Side-chain swaps in a minibinder against auxin-binding protein 1

A tryptophan that follows a pair of prolines, in a loop near the C terminus, marks this site on auxin-binding protein 1 (ABP) from Actinomycetes. The site also takes in a threonine-rich strand near the N terminus.

Target sequence, possibly one domain of the protein: MRITRPAEQRVSTTPNAVMTTLASPTLSATADLSVWRVAMAAGQQGPRHLFDVEQVWVVLAGEPTVAGDGTEGRLAPGDAVTFPAGAQRRIAAGAGDVEFLVCGTGRGRAVPIADEGTPGEPVVPPWVA

Starting minibinder, 77 residues: MLKEILKTKKGRKLYRIQRNLIRNVIDANIEDLDDAEEKIEKLLKAYFPGKEEKKTWKVVIKEVLKEARKERRRKKR

Co-folded model of the target and the binder:
Amino acid sequence: MRITRPAEQRVSTTPNAVMTTLASPTLSATADLSVWRVAMAAGQQGPRHLFDVEQVWVVLAGEPTVAGDGTEGRLAPGDAVTFPAGAQRRIAAGAGDVEFLVCGTGRGRAVPIADEGTPGEPVVPPWVA
Amino acid sequence: MLKEILKTKKGRKLYRIQRNLIRNVIDANIEDLDDAEEKIEKLLKAYFPGKEEKKTWKVVIKEVLKEARKERRRKKR
Repeated sequence: MRITRPAEQRVSTTPNAVMTTLASPTLSATADLSVWRVAMAAGQQGPRHLFDVEQVWVVLAGEPTVAGDGTEGRLAPGDAVTFPAGAQRRIAAGAGDVEFLVCGTGRGRAVPIADEGTPGEPVVPPWVA
Repeated sequence: MLKEILKTKKGRKLYRIQRNLIRNVIDANIEDLDDAEEKIEKLLKAYFPGKEEKKTWKVVIKEVLKEARKERRRKKR
């Protein structure tokens, strides 16, 4: 058993979100899982992308909008979204600050999607690794 | 070029964000620092797509890789 304290957590900052890794292969020697928090300030919107593995996103705070595969939904605290492997998504914070808890496979690769739909290079983000 | 970017609040914020992300990529994703620059650039393209952002990260990647090489040499004893 391994306990990871807040001082050990890896914080990764992008222009549109702050990710805090709670458990992962490189942080806490997990075999299969990565768990991180995503914080987005009001008005922030992330890129369109997919992951090559399944993920679950749980809303902890705020009312974000999730768009994917021709549909869109506004979420509230306590809601959970399951993204199958390969499911495209885009997340927007909306009018207020948002926080998610995210679980996924520790070797999952993100694939950015250009506006015209062309997939980019797969990469394991540092908050997943 | 980097000195010009660091003259503004926007440029200094961009530098700090890029440096944080590059540092985490090196520590979490890269075991061999040889040819790591190309791997780091692929990740950054998704999060910093602008022309000015690209100029900044090319400089920051080299700076952080130099630091990481020093740190890893000291840990080898």

Every complex described here is a computed model, and every binding outcome is a prediction drawn from it rather than a measurement. Each design makes its swaps in the binder and is compared with the baseline, the best design so far.

Design 1. Leucine 43 goes to tryptophan and phenylalanine 48 to serine. Leu43, in helix 3, rests on target Val123 and Pro126, while Phe48, in the following loop, meets target Pro15. Predicted affinity is lower, and both swaps are dropped. The model cannot place this binder reliably, so its contacts are unknown. Crowding at 43 or loss of the ring at 48 could be responsible.

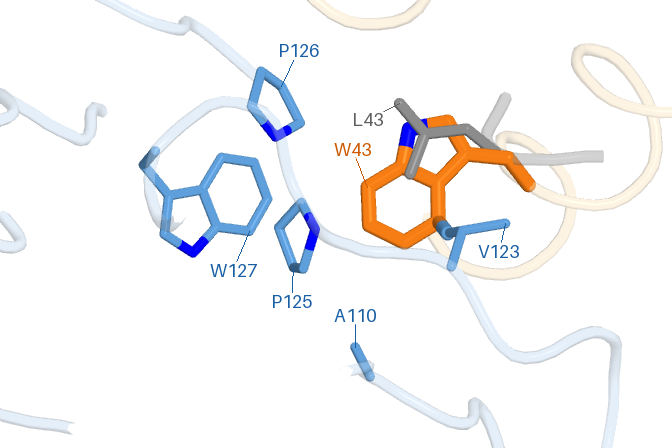
Leucine 43 to tryptophan, with the old side chain in gray, the new one in orange and target residues, including Val123, Pro126 and Trp127, in blue. Only one of the repeated predictions is pictured each time, with dashes for its possible hydrogen bonds; only those that persist from model to model count as bonds in the text.

Design 2. Helix 2 takes asparagine 24 to threonine and alanine 28 to isoleucine. Asn24 lies against target Arg10 and Pro126 and hydrogen-bonds to Ser12 and the Val11 backbone. Ala28 only grazes target Arg10, Thr26, Pro126 and Ala129. The pair comes out behind in the prediction and is set aside. No dependable complex emerges. Threonine may be too short to reproduce the amide's bonds, but its effect cannot be separated from the isoleucine's.

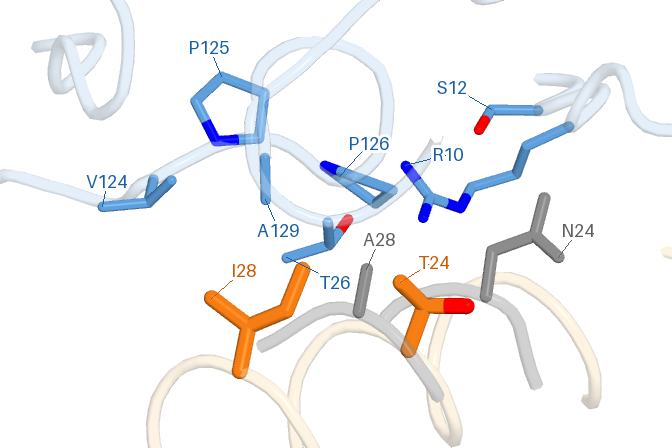
Asparagine 24 to threonine and alanine 28 to isoleucine, near target Arg10, Ser12, Thr26 and Pro126.

Design 3. Alanine 28 to tyrosine changes the same lightly touching position, and glutamate 53 to glutamine changes a helix 4 residue with no lasting target contact. The baseline stands, since predicted affinity is lower. The binder's placement is uncertain, and a poor fit for the large ring is only one possible cause.

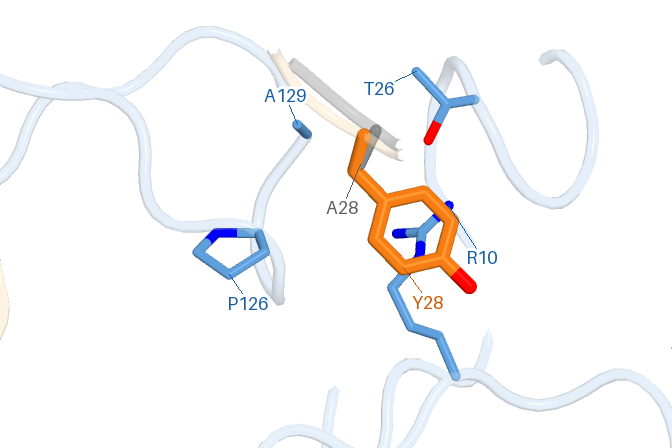
Alanine 28 to tyrosine, laid onto the baseline pose beside target Arg10, Thr26, Pro126 and Ala129.

Design 4. Alanine 46 to glycine removes a helix 3 methyl group that touches target Pro112. This design falls behind in the prediction and is not kept. It has no well-defined pose. Glycine probably gives up nonpolar contact, and it may also loosen the helix.

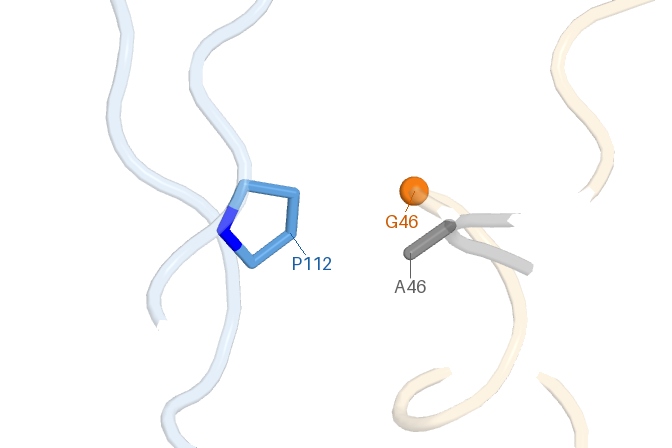
Alanine 46 to glycine, next to target Pro112.

Design 5. Alanine 28 to asparagine puts an amide where the methyl skims target Arg10, Thr26, Pro126 and Ala129. Predicted affinity is lower, so alanine stays. The modelled complex is too uncertain for contacts to explain why.

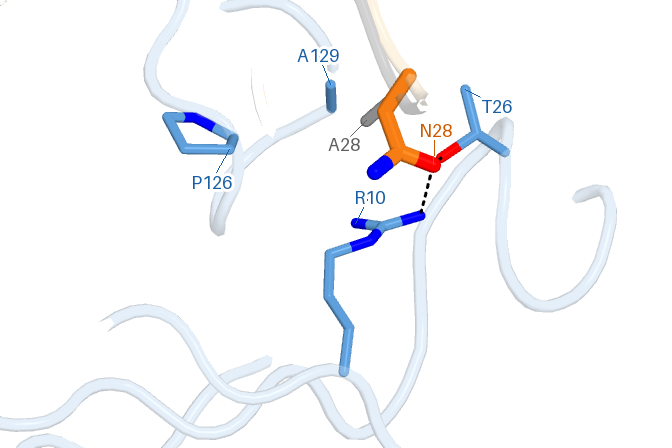
Alanine 28 to asparagine, among target Arg10, Thr26, Pro126 and Ala129.

Design 6. Leucine 21 to aspartate is paired with tyrosine 47 to methionine. Leu21, in helix 2, leans on target Pro126, and Tyr47, in helix 3, nestles against target Thr14, Pro47 and Trp127. The prediction puts this design behind, and neither swap is retained. Its position on the target is unresolved. A charge facing nonpolar surface and the loss of an aromatic ring are both plausible costs.

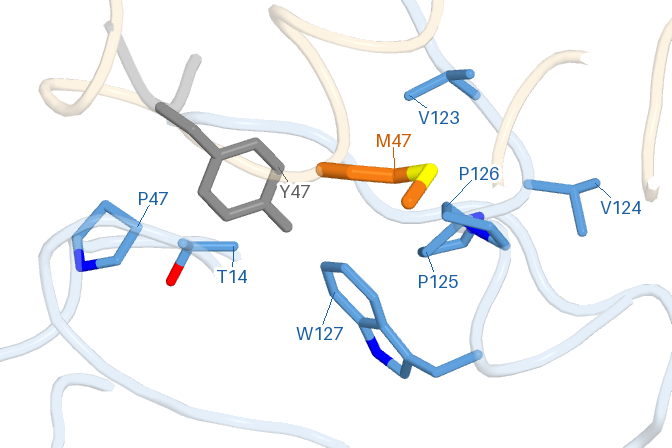
Tyrosine 47 to methionine, overlaid on the baseline pose with target Thr14, Pro47 and Trp127.

Design 7. Tyrosine 47 to threonine, alone, replaces the ring that meets target Thr14, Pro47 and Trp127. Predicted affinity is lower, and tyrosine remains. There is no trustworthy pose to inspect. Threonine keeps a hydroxyl but likely lacks the reach and flat surface to span these residues.

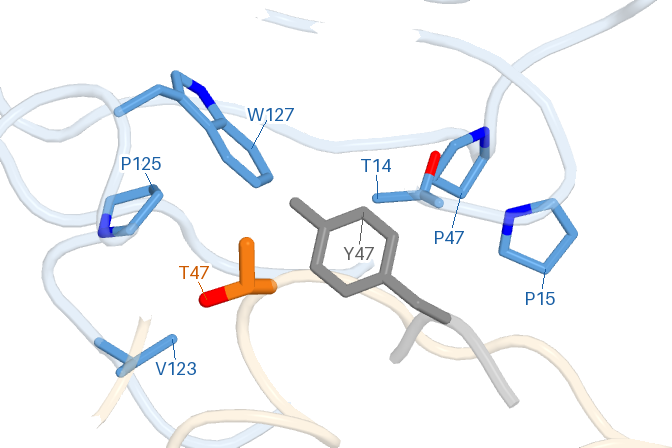
Tyrosine 47 to threonine, placed on the baseline pose near target Thr14, Pro47 and Trp127.

Design 8. Asparagine 20 to glutamine lengthens a helix 2 side chain that hydrogen-bonds to the target backbone at Val11 and Thr13. It comes out behind in the prediction and is discarded. The model settles on no clear arrangement. Backbone groups in a strand have little freedom to move, so an extra methylene may put the amide out of register with them.

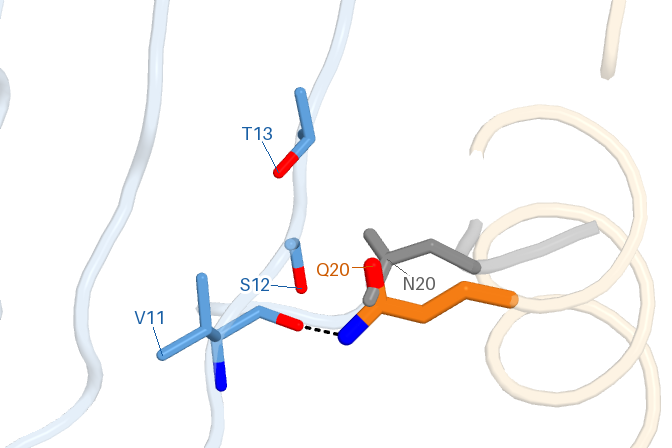
Asparagine 20 to glutamine, alongside target Val11, Ser12 and Thr13.

Design 9. Asparagine 29 to valine replaces a helix 2 amide that hydrogen-bonds to the backbone of target Val124. Predicted affinity is far higher, and this design becomes the baseline. Val29 now makes nonpolar contact with Val124. A hydrogen bond that competes with water may be worth little here, whereas valine against valine can bury hydrophobic surface.

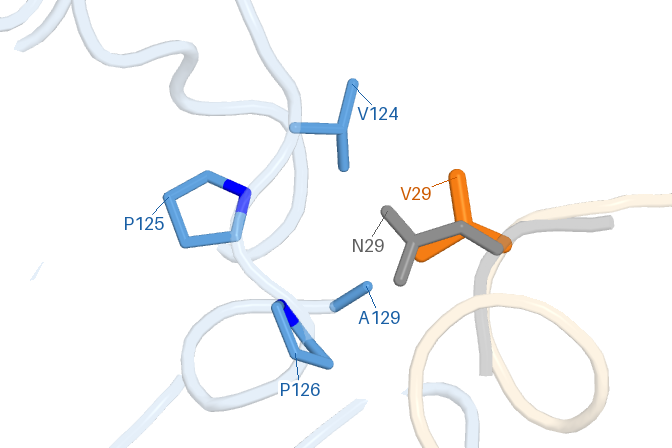
Asparagine 29 to valine, facing target Val124, Pro125, Pro126 and Ala129.

Design 10. Alanine 28 to asparagine, at the position brushing target Arg10 and its neighbors, is combined with glycine 50 to asparagine, at a loop position with no regular target contact. Predicted affinity is about the same, and the baseline holds. Asn28 lies against Arg10 and hydrogen-bonds to it, while Asn50 stays free of the target. The new bond may only repay the cost of shedding water. The contrast with design 5 could reflect either Val29 or Asn50.

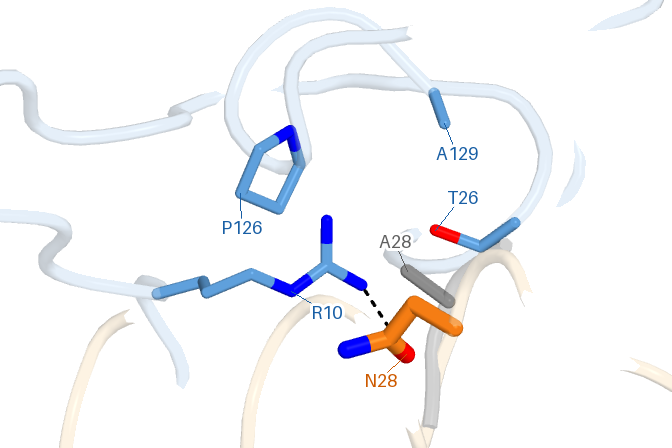
Alanine 28 to asparagine, with target Arg10, Thr26, Pro126 and Ala129.

Design 11. Helix 3 takes lysine 39 to glutamate and alanine 46 to valine. Lys39 has no persistent partner on the target, and Ala46 touches target Pro112. The design comes out ahead in the prediction, and both swaps are carried forward. Val46 reaches target Pro47 as well as Pro112, while Glu39 remains off the interface. Fuller packing against the prolines would fit the glycine result, although the charge reversal may also contribute.

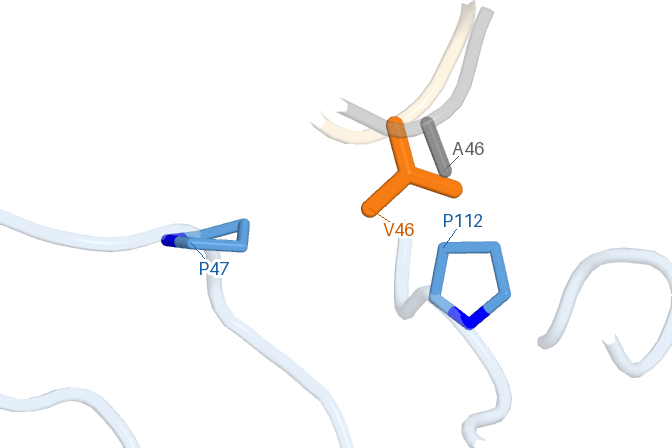
Alanine 46 to valine, by target Pro47 and Pro112.

Design 12. Isoleucine 17 to valine trims a helix 2 side chain that, in this baseline, covers target Thr13 and Pro15. Predicted affinity is lower, so isoleucine is kept. Val17 retains Thr13 but loses Pro15, and binder Val46 slips away from target Pro47. The extra carbon seems to help seat the binder.

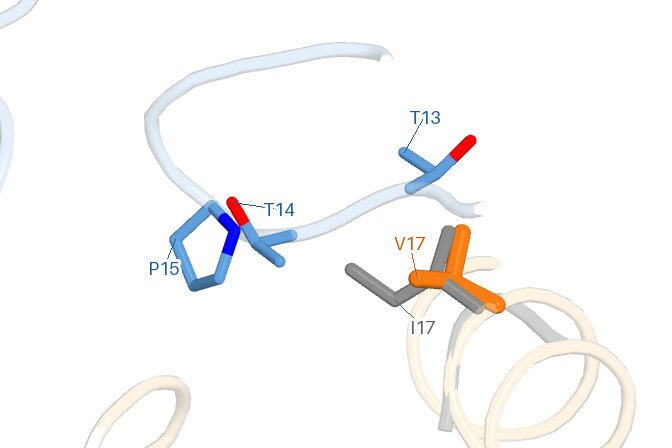
Isoleucine 17 to valine, beside target Thr13, Thr14 and Pro15.

Design 13. Valine 46 to glutamate and tyrosine 47 to asparagine alter neighbors that together contact target Thr14, Pro47, Pro112 and Trp127. The design lands far behind in the prediction and is dropped. No reliable binding mode appears. Charged and polar groups probably suit this largely nonpolar patch poorly, though each swap's share is unknown.

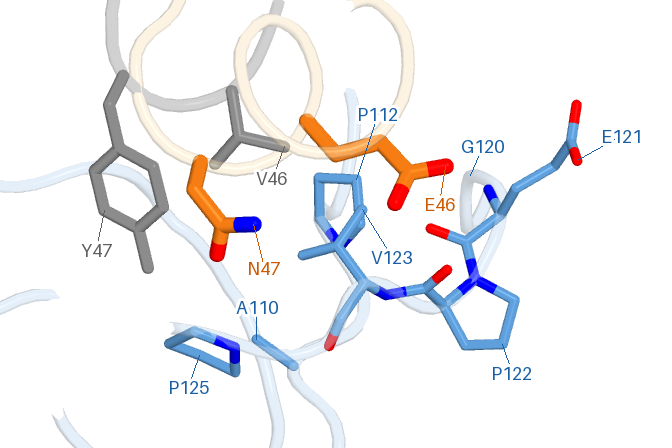
Valine 46 to glutamate and tyrosine 47 to asparagine, laid onto the baseline pose near target Ala110, Pro112, Glu121 and Val123.

Design 14. Leucine 43 to arginine changes the residue resting on target Val123 and Pro126. With predicted affinity lower, the baseline is unchanged. Arg43 keeps Val123 and hydrogen-bonds to the Val124 backbone but leaves Pro126. Binder Ile17 gains target Thr14 and binder Lys42 gains Val123, while binder Leu21 and Val29 lose target Trp127 and Val124, respectively. The additions apparently do not make up for the lost nonpolar packing along this loop.

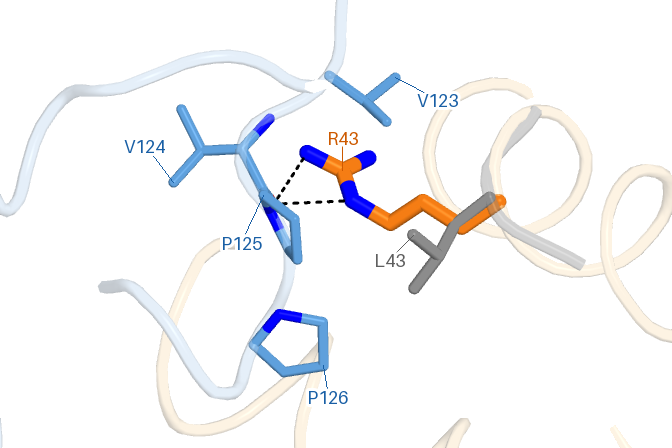
Leucine 43 to arginine, along target Val123, Val124, Pro125 and Pro126.

Design 15. Phenylalanine 48 to tyrosine adds a hydroxyl to the loop ring that sits on target Pro15. The prediction places it behind, and phenylalanine stays. Tyr48 touches target Thr14 and Pro15 and hydrogen-bonds to the Thr13 backbone, while binder Leu21 loses target Trp127. The local contacts do not explain the result, though making the new bond may shift the binder at a cost elsewhere.

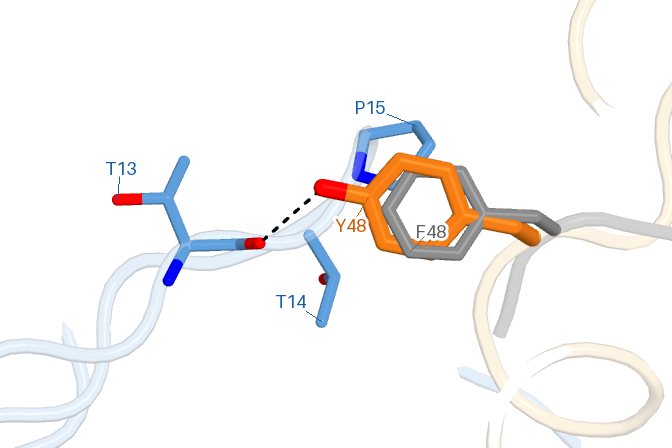
Phenylalanine 48 to tyrosine, near target Thr13, Thr14 and Pro15.

Design 16. Lysine 42 goes to arginine and glutamate 53 to leucine. Lys42, in helix 3, lies against target Glu121 and forms a salt bridge with it, and Glu53 now just brushes target Pro15. Predicted affinity is lower, and neither swap is adopted. Arg42 touches Glu121 without the salt bridge, Leu53 has no stable contact, and binder Phe48 picks up target Thr14. The missing bridge is a plausible cause, but a leucine left in solvent could also matter.

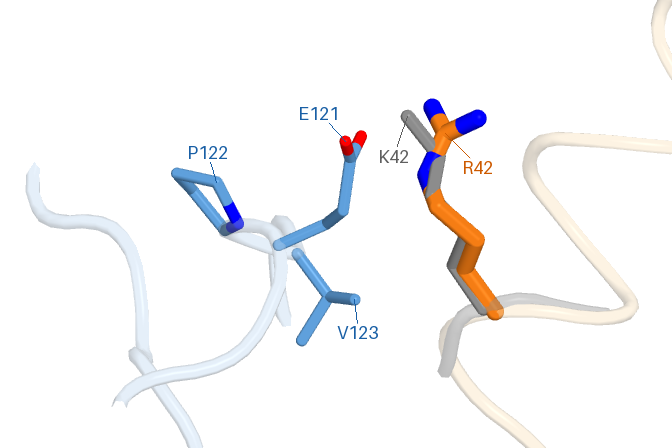
Lysine 42 to arginine, with target Glu121, Pro122 and Val123.

Design 17. Valine 29 to alanine shrinks the side chain lying against target Val124. It comes out behind in the prediction, leaving valine in place. Ala29 still touches Val124, but a lone methyl presumably buries less surface.

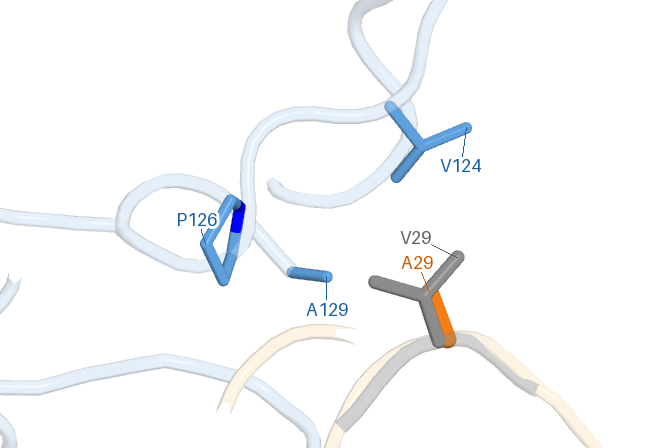
Valine 29 to alanine, opposite target Val124, Pro126 and Ala129.

Design 18. Glutamine 18 to alanine shortens a helix 2 residue with no sustained target contact. Predicted affinity is higher, and the swap joins the baseline. Ala18 also stays off the target, yet binder Val29 now reaches target Pro126 and binder Leu43 reaches Pro125. The effect looks indirect, perhaps arising from alanine's strong helix preference or a small shift in how the helices sit.

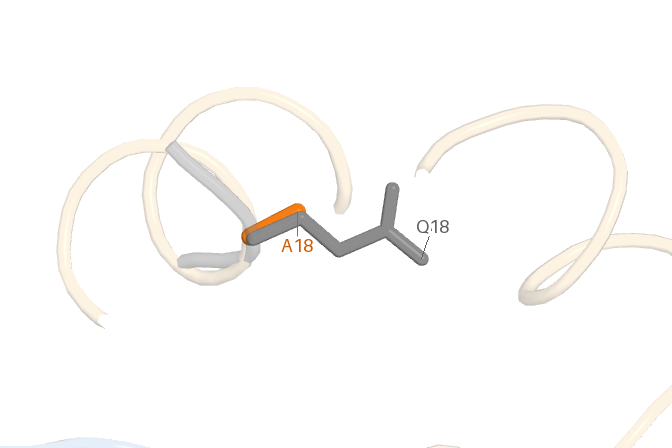
Glutamine 18 to alanine, with no target residue near enough to be drawn.

Design 18 is the best overall, with a confidently modelled interface and far higher predicted affinity than the start. It carries glutamine 18 to alanine, asparagine 29 to valine, lysine 39 to glutamate and alanine 46 to valine.

Final sequence: MLKEILKTKKGRKLYRIARNLIRNVIDAVIEDLDDAEEEIEKLLKVYFPGKEEKKTWKVVIKEVLKEARKERRRKKR

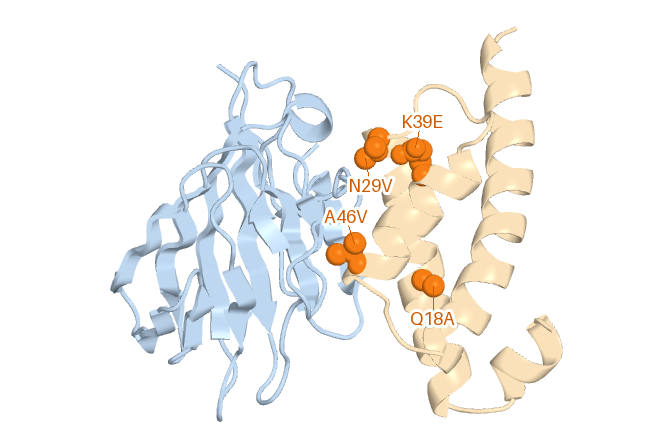
The whole final complex, with the target in pale blue, the binder in pale orange and the side chains that differ from the start as orange spheres.

The predictions favor a binder that covers the target's Val123 to Trp127 loop and nearby prolines with nonpolar side chains. Binder Leu21, Val25, Val29 and Leu43 gather around target Pro126, with valine preferred to asparagine or alanine at 29. Binder Val46 spans target Pro47 and Pro112, and the ring of binder Tyr47 reaches target Thr14, Pro47, Ala110 and Trp127.

Along the target's Arg10 to Pro15 stretch, the favored binder has short amides, Asn20 and Asn24, bonding to the backbone, with Ile17 and Phe48 against Pro15. It also keeps Lys42 paired with target Glu121 and has alanine at 18, outside the contact surface. Support is less direct for binder positions 21, 24, 39 and 42, which change only alongside others, and for 25, which is untested.

The predictions argue against shrinking binder residues 17, 29, 46 or 47, lengthening Asn20, or bringing charge into the nonpolar patch. They show no benefit in designs that enlarge Ala28, and they disfavor the added hydrogen bonds at 43 and 48, both of which come with lost packing elsewhere.